Student: How can a nanobody grip a site made mostly of strands, where greasy side chains and backbone groups lie among acidic and basic residues? The target is a YabP/YqfC family sporulation protein from Brevibacillus.

Target: MSNKHELIMVNRNKVQVSGVKDIVSLDDTSITLETTNGFLEVSGEKLKVTNLNLETGEVSIIGEVVEIKYLT

Starting nanobody: QVQLVESGGGLVQPGGSLRLSCAASGFTLGDYLVLWYRQVPGQGLEWVTSIYKDEPYDYADSVKGRFTVSRDNPKSTVSLQMNSLKPEDTGVYYCMALKIGGRGPQHWGQGTQVTVSS

The two are predicted to dock like this:
């Protein structure tokens, strides 16, 4: 598998992220992920992590998404 | 060393209840995200629920209203109360823990079998 990083968002209430190396911080308003392509911040409300597998680098987030931002 | 052990599985009739436990040794669960997954033979893992610190948690739609996850941080355990069990809840239930921001590996339990059958 390549070092590919993808981000898929559905209806602003589900975000699927690949290429994830670590969950840096987790809060119901902000989740920060270290990815192969930089640090990614997902901001919103009632955010929860589901379907997590860091061996494959996959993380799913549900909740009310307001902002998706690469920090570096 | 970090270790997780699931217990509480077994055979139960439809409509029955089971309480699964996920016990941690070698660490405290306070800084860890804990998730429950289940696996039906021949299929992939299905996310069931997750819990982190004092945060509200959520459940897969297939178990909402029937399953309740809770955490007892002094005992370093997470429990999954499963009520109104159905045959489709049959599977191996795993807990997994990940320290947020720790860059550490995922820590898996060995799994506990839940069988719902008359």
């Amino acid at each position: 598998m390549s070092n590919k990083h993808e981000l898929i968002m559905v209806n602003r209430n589900k975000v699927q992220v690949s290429g994830v190396k670590d969950i840096v911080s987790l809060d119901d308003t902000s989740i920060t992920l270290e990815t192969t392509n930089g640090f990614l911040e997902v901001s919103g409300e009632k955010l929860k992590v589901t379907n997590l597998n860091l061996e494959t680098g996959e993380v799913s987030i549900i909740g009310e998404v307001v902002e998706i931002k690469y920090l570096t | 060393q970090v270790q997780l052990v699931e217990s509480g599985g077994g055979l139960v009739q439809p409509g029955g209840s089971l309480r699964l436990s996920c016990a941690a040794s070698g660490f405290t669960l306070g800084d860890y995200l804990v998730l429950w997954y289940r696996q039906v033979p021949g299929q992939g893992l299905e996310w069931v629920t997750s819990i982190y610190k004092d945060e509200p948690y959520d459940y897969a739609d297939s178990v909402k209203g029937r399953f309740t996850v809770s955490r007892d941080n002094p005992k370093s355990t997470v429990s999954l109360q499963m009520n109104s069990l159905k045959p489709e809840d049959t599977g191996v239930y795993y807990c997994m823990a990940l320290k947020i921001g720790g860059r550490g590996p995922q820590h898996w339990g060995q799994g506990t079998q839940v069988t719902v059958s008359s």

Tutor: It has to cover the greasy patches while giving buried polar groups suitable partners. All structures and binding outcomes here are computed, not measured. Residues are numbered sequentially along each chain, without an antibody numbering scheme.

Student: In the first trial, how would you characterise the impact of Pro56→Asp, Gly101→Met and Gln106→Pro on the bound state?

Tutor: It is predicted to be greatly destabilised, with no reliable pose. Originally, the binder's Pro56 and Gly101 hydrogen-bond through their backbones to target Lys48 and Ile23, and its Gln106 bonds to the backbone of target Leu54. Proline cannot replace that glutamine side chain, which may contribute.

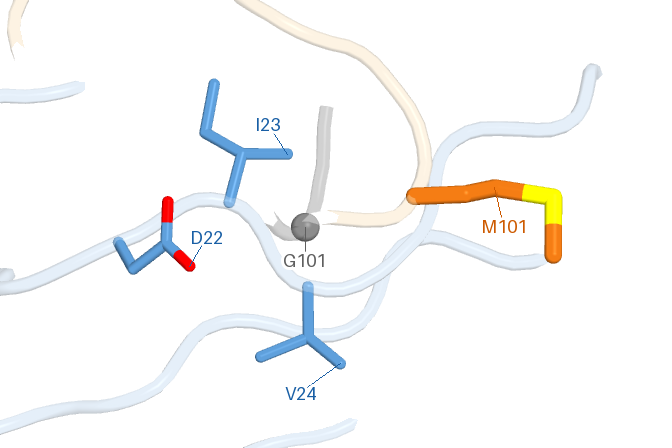
Gly101→Met, laid onto the earlier pose near target Asp22, Ile23 and Val24, with the old side chain gray, the new orange and the target blue. Here and below, any dashes link polar atoms that lie close in one sampled model; only those that persist from model to model count as bonds in the text.

Student: Explain what Leu35→Phe, Ser50→Ile and Arg103→Pro do to binding.

Tutor: They severely impair predicted binding, and the placement becomes uncertain. The binder's Leu35 rests on target Leu52, Ser50 bonds to the backbone of target Val49, and Arg103 contacts target Asp22 and forms a salt bridge with Glu34. Removing both the hydroxyl and the charge plausibly hurts.

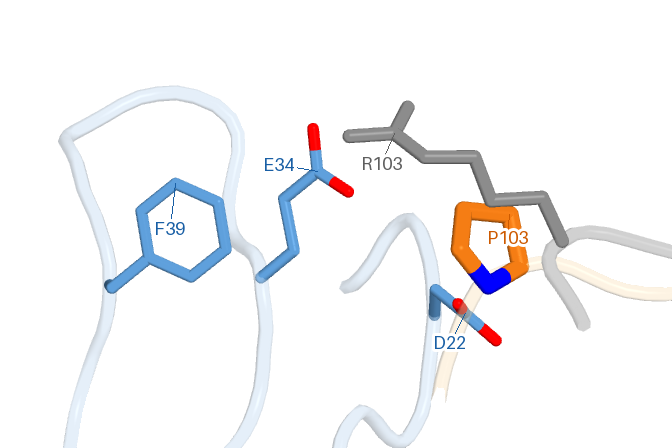
Arg103→Pro, laid onto the earlier pose near target Asp22, Glu34 and Phe39.

Student: True or false: Leu35→Trp, Tyr57→Trp and Ile100→Leu would cost some binding.

Tutor: True, predicted binding is lost, and no convincing complex emerges. The binder's Ile100 originally covers target Ile23, Ser25 and Leu26, while Tyr57 only grazes target Lys48. Tryptophan at 35 may crowd target Leu52, but the mutations cannot be separated.

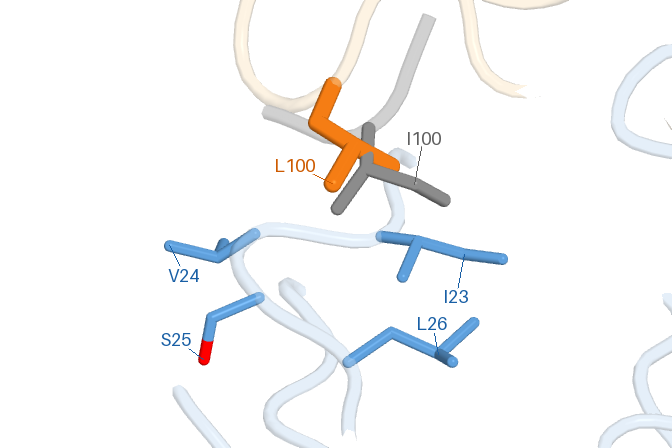
Ile100→Leu beside target Ile23, Val24, Ser25 and Leu26.

Student: How does the variant with Tyr57→Leu, Leu98→Phe and Gly102→Arg compare in affinity with the best design so far?

Tutor: It falls short in the prediction and has no dependable pose. The binder's Leu98 sits against target Ile23 and Leu54, and Gly102 brushes target Asp22. Larger side chains might fit poorly there, though that is conjecture.

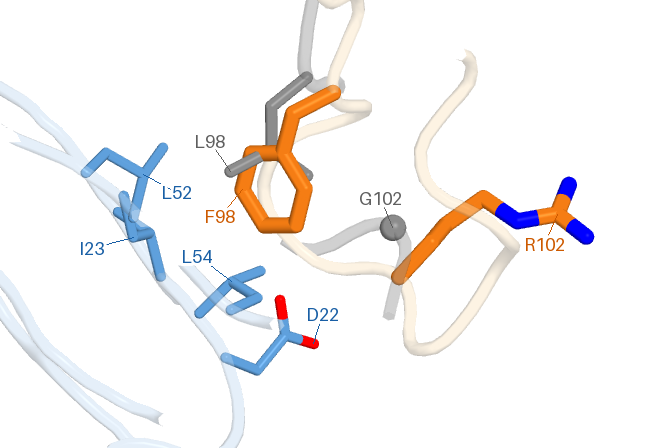
Leu98→Phe and Gly102→Arg near target Asp22, Ile23, Leu52 and Leu54.

Student: Do Glu55→Leu and Asp58→Glu leave binding intact?

Tutor: Yes, and predicted binding improves greatly, making this the best design so far. In CDR2, Glu55 bonded to the backbone of target Asp28 but brought negative charges together. Leucine instead lies against target Asp27 and Asp28, presumably relieving repulsion. Binder residue 58 moves from target Ile62 to Lys48, and framework Tyr37 gains a bond to the backbone of target Thr50. Either mutation could matter, and both are carried forward.

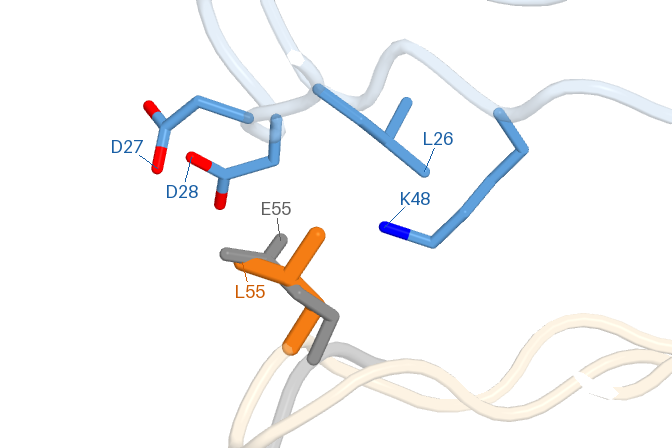
Glu55→Leu near target Leu26, Asp27, Asp28 and Lys48.

Student: Do Leu35→Met, Gly101→Arg and Gly102→Ser disrupt association with the target?

Tutor: No, association is predicted to be promoted, and all three join the best design so far. In CDR1, Leu35 had come to only skim target Val49, Thr50 and Leu52, whereas flexible methionine settles against them. In CDR3, Arg101 keeps the backbone pairing with target Ile23 and adds packing and a hydrogen bond with Val24. Ser102 preserves a backbone bond to target Asp22. The binder's Glu58 also gains a salt bridge to target Lys48, although Pro56 loses its bond there. Fuller coverage probably explains the gain.

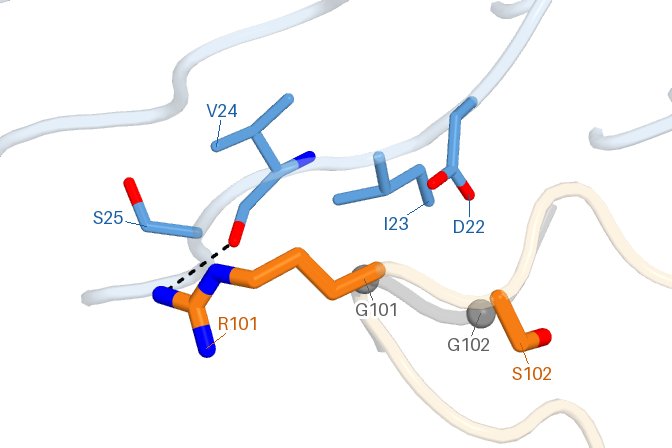
Gly101→Arg and Gly102→Ser beside target Asp22, Ile23, Val24 and Ser25.

Student: What impact do Leu55→Tyr and Leu98→Val have on the bound state?

Tutor: It is destabilised in the model. The binder's Leu55 was covering target Leu26, Asp27 and Asp28, but tyrosine finds no lasting contact. Valine, shorter than leucine, loses target Ile23 and scarcely reaches Leu52 and Leu54. The salt bridge from binder Glu58 also disappears.

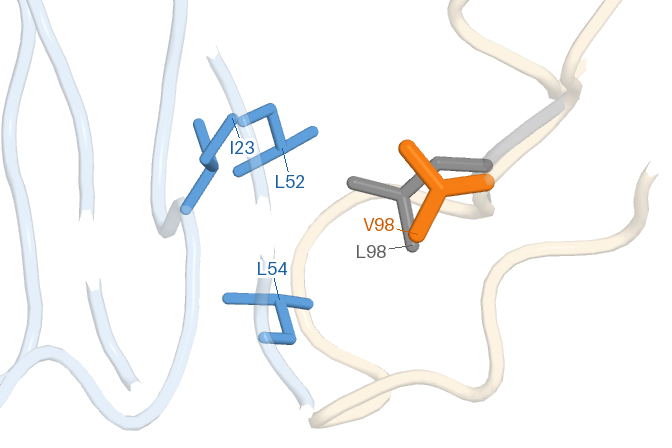
Leu98→Val near target Ile23, Leu52 and Leu54.

Student: Explain how Leu33→Pro and Leu98→Arg affect binding.

Tutor: They are expected to impair it severely, leaving no trustworthy pose. These binder leucines cover target Leu26, Ile23 and Leu54. Proline could distort CDR1, and arginine would bring a charge into a greasy patch.

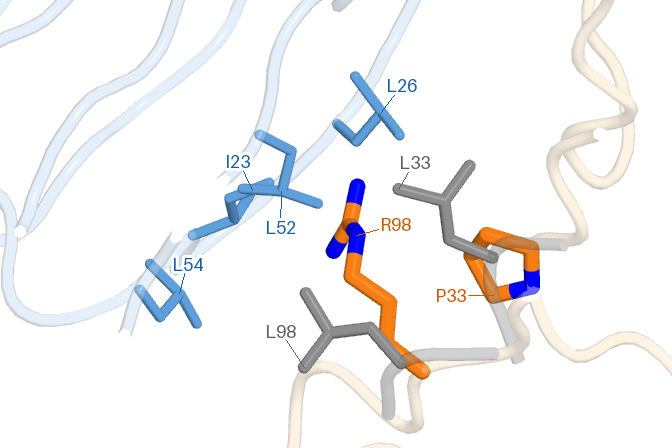
Leu98→Arg and Leu33→Pro, laid onto the earlier pose near target Ile23, Leu26, Leu52 and Leu54.

Student: True or false: Leu55→Phe and Arg103→Lys would weaken binding.

Tutor: True, a great deal of predicted binding is lost. Phenylalanine keeps target Asp27 but lets go of Leu26 and Asp28. Lysine reproduces arginine's contacts with target Asp22 and Glu34, so the contacts do not readily explain a loss this large.

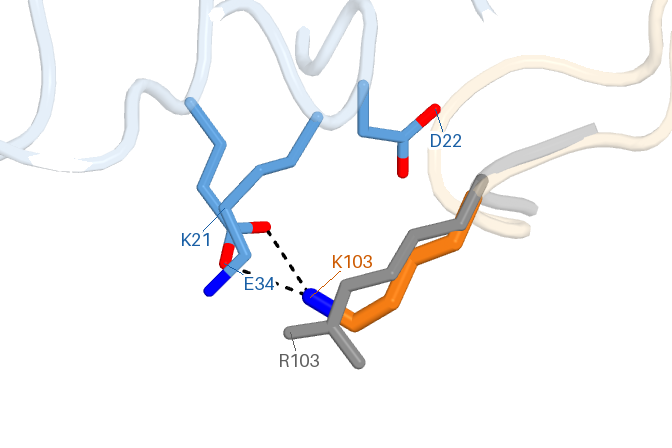
Arg103→Lys near target Lys21, Asp22 and Glu34.

Student: How does affinity with Leu98→Trp and Gly104→Leu compare with the best design so far?

Tutor: Its computed affinity falls short. Tryptophan adds target Leu52 to Ile23 and Leu54, while Leu104 loses glycine's faint contact with target Asp22 and Leu54. Nearby, binder Ile100 leaves target Val24, and bonding to target Asp22 rearranges. The added bulk may shift CDR3 unfavorably.

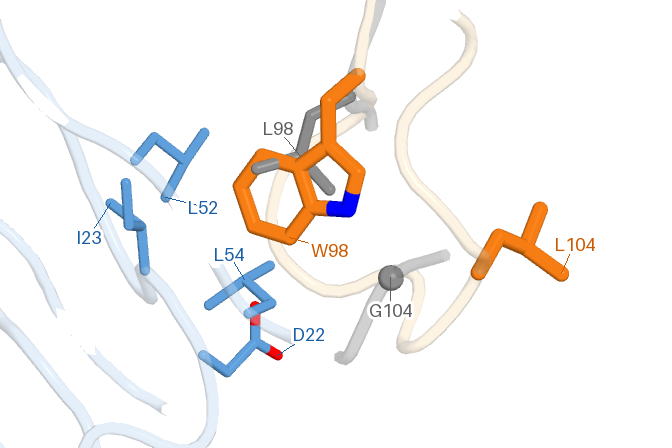
Leu98→Trp and Gly104→Leu near target Asp22, Ile23, Leu52 and Leu54.

Student: Is binding left intact by Tyr52→Gly, Leu98→Ile and Arg103→Lys?

Tutor: No, predicted binding is badly impaired, with no settled arrangement. Glycine removes the binder ring that rests on target Leu26. That is a plausible cause, but the other mutations also alter side chains facing target Ile23 and Glu34.

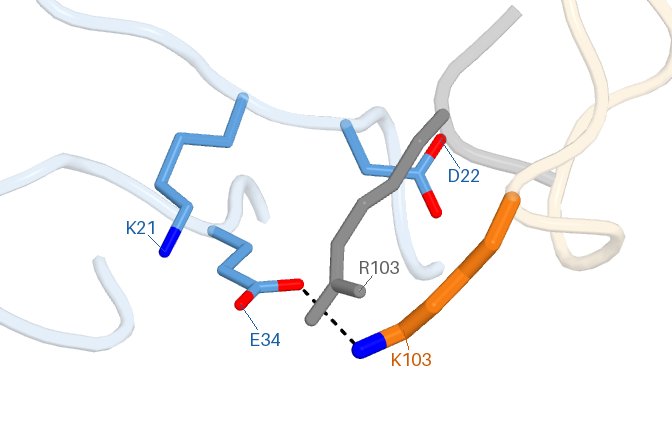
Arg103→Lys beside target Lys21, Asp22 and Glu34.

Student: Would Tyr52→Met, Ile100→Ala and Ser102→Ala disrupt association?

Tutor: Yes, the model has it heavily disrupted and cannot place the binder reliably. Alanine probably cannot cover target Ile23 and Val24 as Ile100 does, and methionine lacks tyrosine's flat face for target Leu26. Binder Ser102 bonds through its backbone, which alanine could in principle still do.

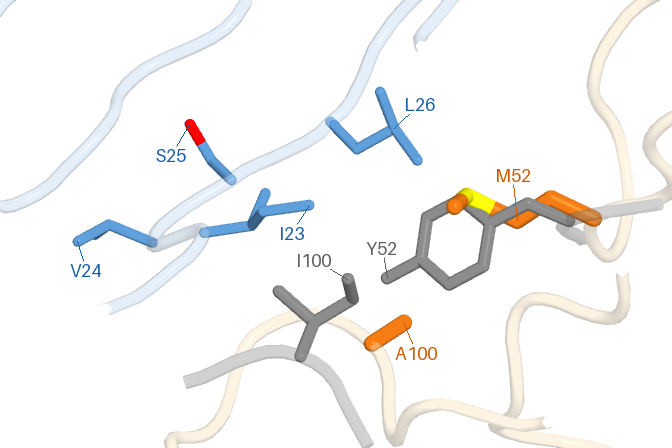
Ile100→Ala and Tyr52→Met, laid onto the earlier pose near target Ile23, Val24, Ser25 and Leu26.

Student: How would you characterise the bound state with Leu55→Glu, Glu58→Asp and Arg101→Gly?

Tutor: It is predicted to be destabilised. These reversions return a negative charge beside target Asp27 and Asp28, remove the salt bridge with target Lys48, and give up arginine's hold on target Val24. The backbone pairing with target Ile23 survives.

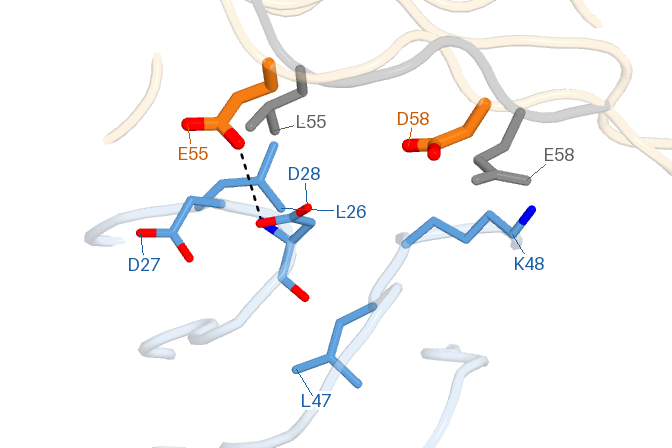
Leu55→Glu and Glu58→Asp near target Leu26, Asp27, Asp28, Leu47 and Lys48.

Student: Explain the effect of Met35→Asn, Leu98→Ile and Pro105→Glu on binding.

Tutor: They sharply impair modelled binding. Shorter, polar asparagine hardly reaches target Val49 and Leu52, and isoleucine trades target Ile23 for Leu52. Binder position 105 has no steady contact either way. Thinner hydrophobic coverage is a likely reason, though losing proline could also loosen CDR3.

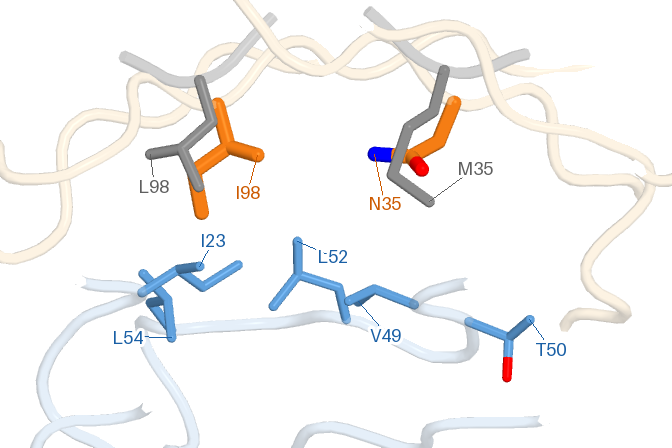
Leu98→Ile and Met35→Asn near target Ile23, Val49, Thr50, Leu52 and Leu54.

Student: True or false: Ser50→Arg, Met96→Phe and Ile100→Phe would sacrifice some binding.

Tutor: True, the predicted loss is large, and no pose is convincing. Binder Ser50 and Met96 lie just within reach of target Val49 and Leu52, while Ile100 already fits against target Ile23 and Val24. Enlarging all three may overfill the interface.

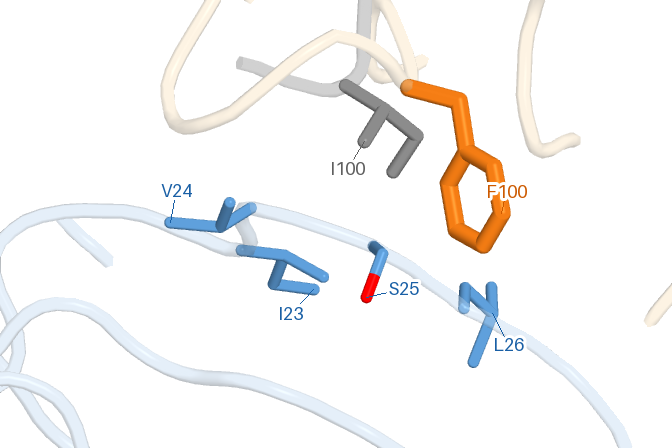
Ile100→Phe, laid onto the earlier pose near target Ile23, Val24, Ser25 and Leu26.

Student: Against the best design so far, what affinity is expected with Met35→Leu, Tyr52→Ala and Arg103→Met?

Tutor: It is expected to fall far short, with the complex left uncertain. Alanine removes the ring over target Leu26, methionine cannot form a salt bridge with target Glu34, and leucine at 35 may again fit loosely against target Val49, Thr50 and Leu52.

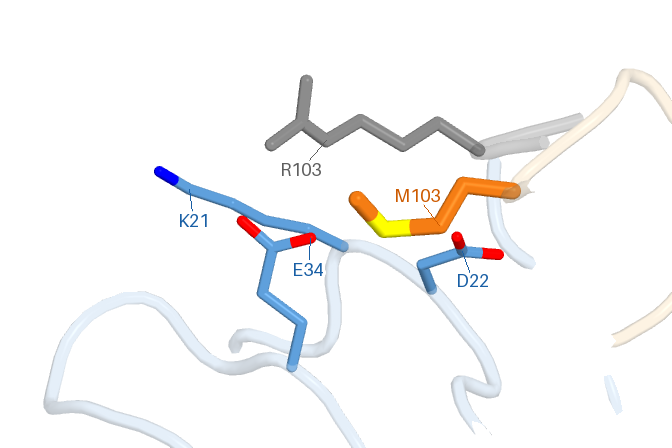
Arg103→Met, laid onto the earlier pose near target Lys21, Asp22 and Glu34.

Student: Do Leu55→Glu and Arg101→Gly leave binding intact?

Tutor: No, they impair predicted binding. Glutamate regains its bond to the backbone of target Asp28 but again faces like charges, and glycine loses target Val24. Binder Glu58 stays this time, so keeping it is not enough to offset this pair.

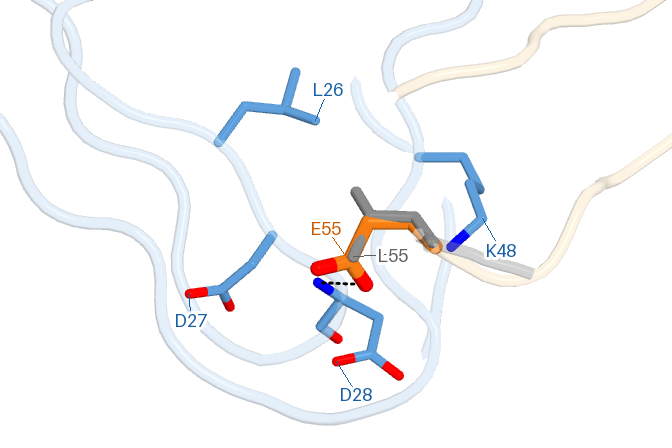
Leu55→Glu beside target Leu26, Asp27, Asp28 and Lys48.

Student: Do Leu98→Trp and Arg101→Tyr disrupt association?

Tutor: Yes, computed association weakens. Tryptophan spreads onto target Asp22 and Leu52, and tyrosine lies along target Asp22, Ile23 and Val24. However, arginine's bond to the backbone of target Val24 disappears, as does binder Ile100's contact there. Those losses may outweigh the broader packing.

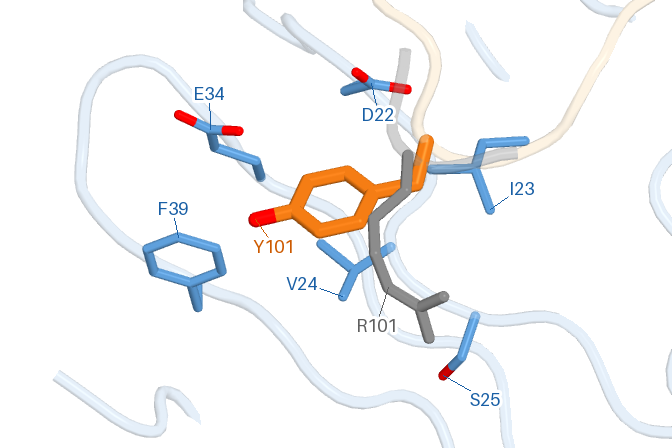
Arg101→Tyr near target Asp22, Ile23, Val24, Ser25, Glu34 and Phe39.

Student: Which design comes out best overall?

Tutor: The one from the sixth trial, carrying Leu35→Met, Glu55→Leu, Asp58→Glu, Gly101→Arg and Gly102→Ser. It is predicted to bind far better than the start, with a confidently modelled interface.

Final nanobody: QVQLVESGGGLVQPGGSLRLSCAASGFTLGDYLVMWYRQVPGQGLEWVTSIYKDLPYEYADSVKGRFTVSRDNPKSTVSLQMNSLKPEDTGVYYCMALKIRSRGPQHWGQGTQVTVSS

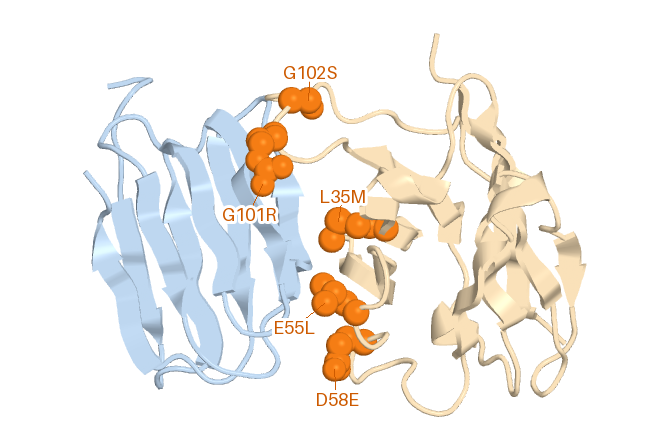
The final complex, with the target pale blue, the binder pale orange and side chains differing from the start as orange spheres.

Student: What does this target want from a binder?

Tutor: Since mutations always came in groups, individual preferences are inferences. The predictions favor hydrophobic side chains of fitting shape: binder Met35 over target Val49, Thr50 and Leu52, Leu98 and Ile100 around target Ile23, and Leu33 and Tyr52 on target Leu26. They favor neutral leucine at binder position 55, beside target Asp27 and Asp28, and opposite charges pairing binder Glu58 with target Lys48 and binder Arg103 with target Glu34.

They also favor hydrogen bonds along the strands, from binder residues 101 to 103 to target Asp22 through Val24, with arginine at 101, and from binder Tyr37 and Gln106 to the target backbone between Thr50 and Leu54. They disfavor an acid or aromatic ring at binder position 55, losing the ring at 52, and replacing Leu98, Ile100 or Arg103, even with close chemical relatives.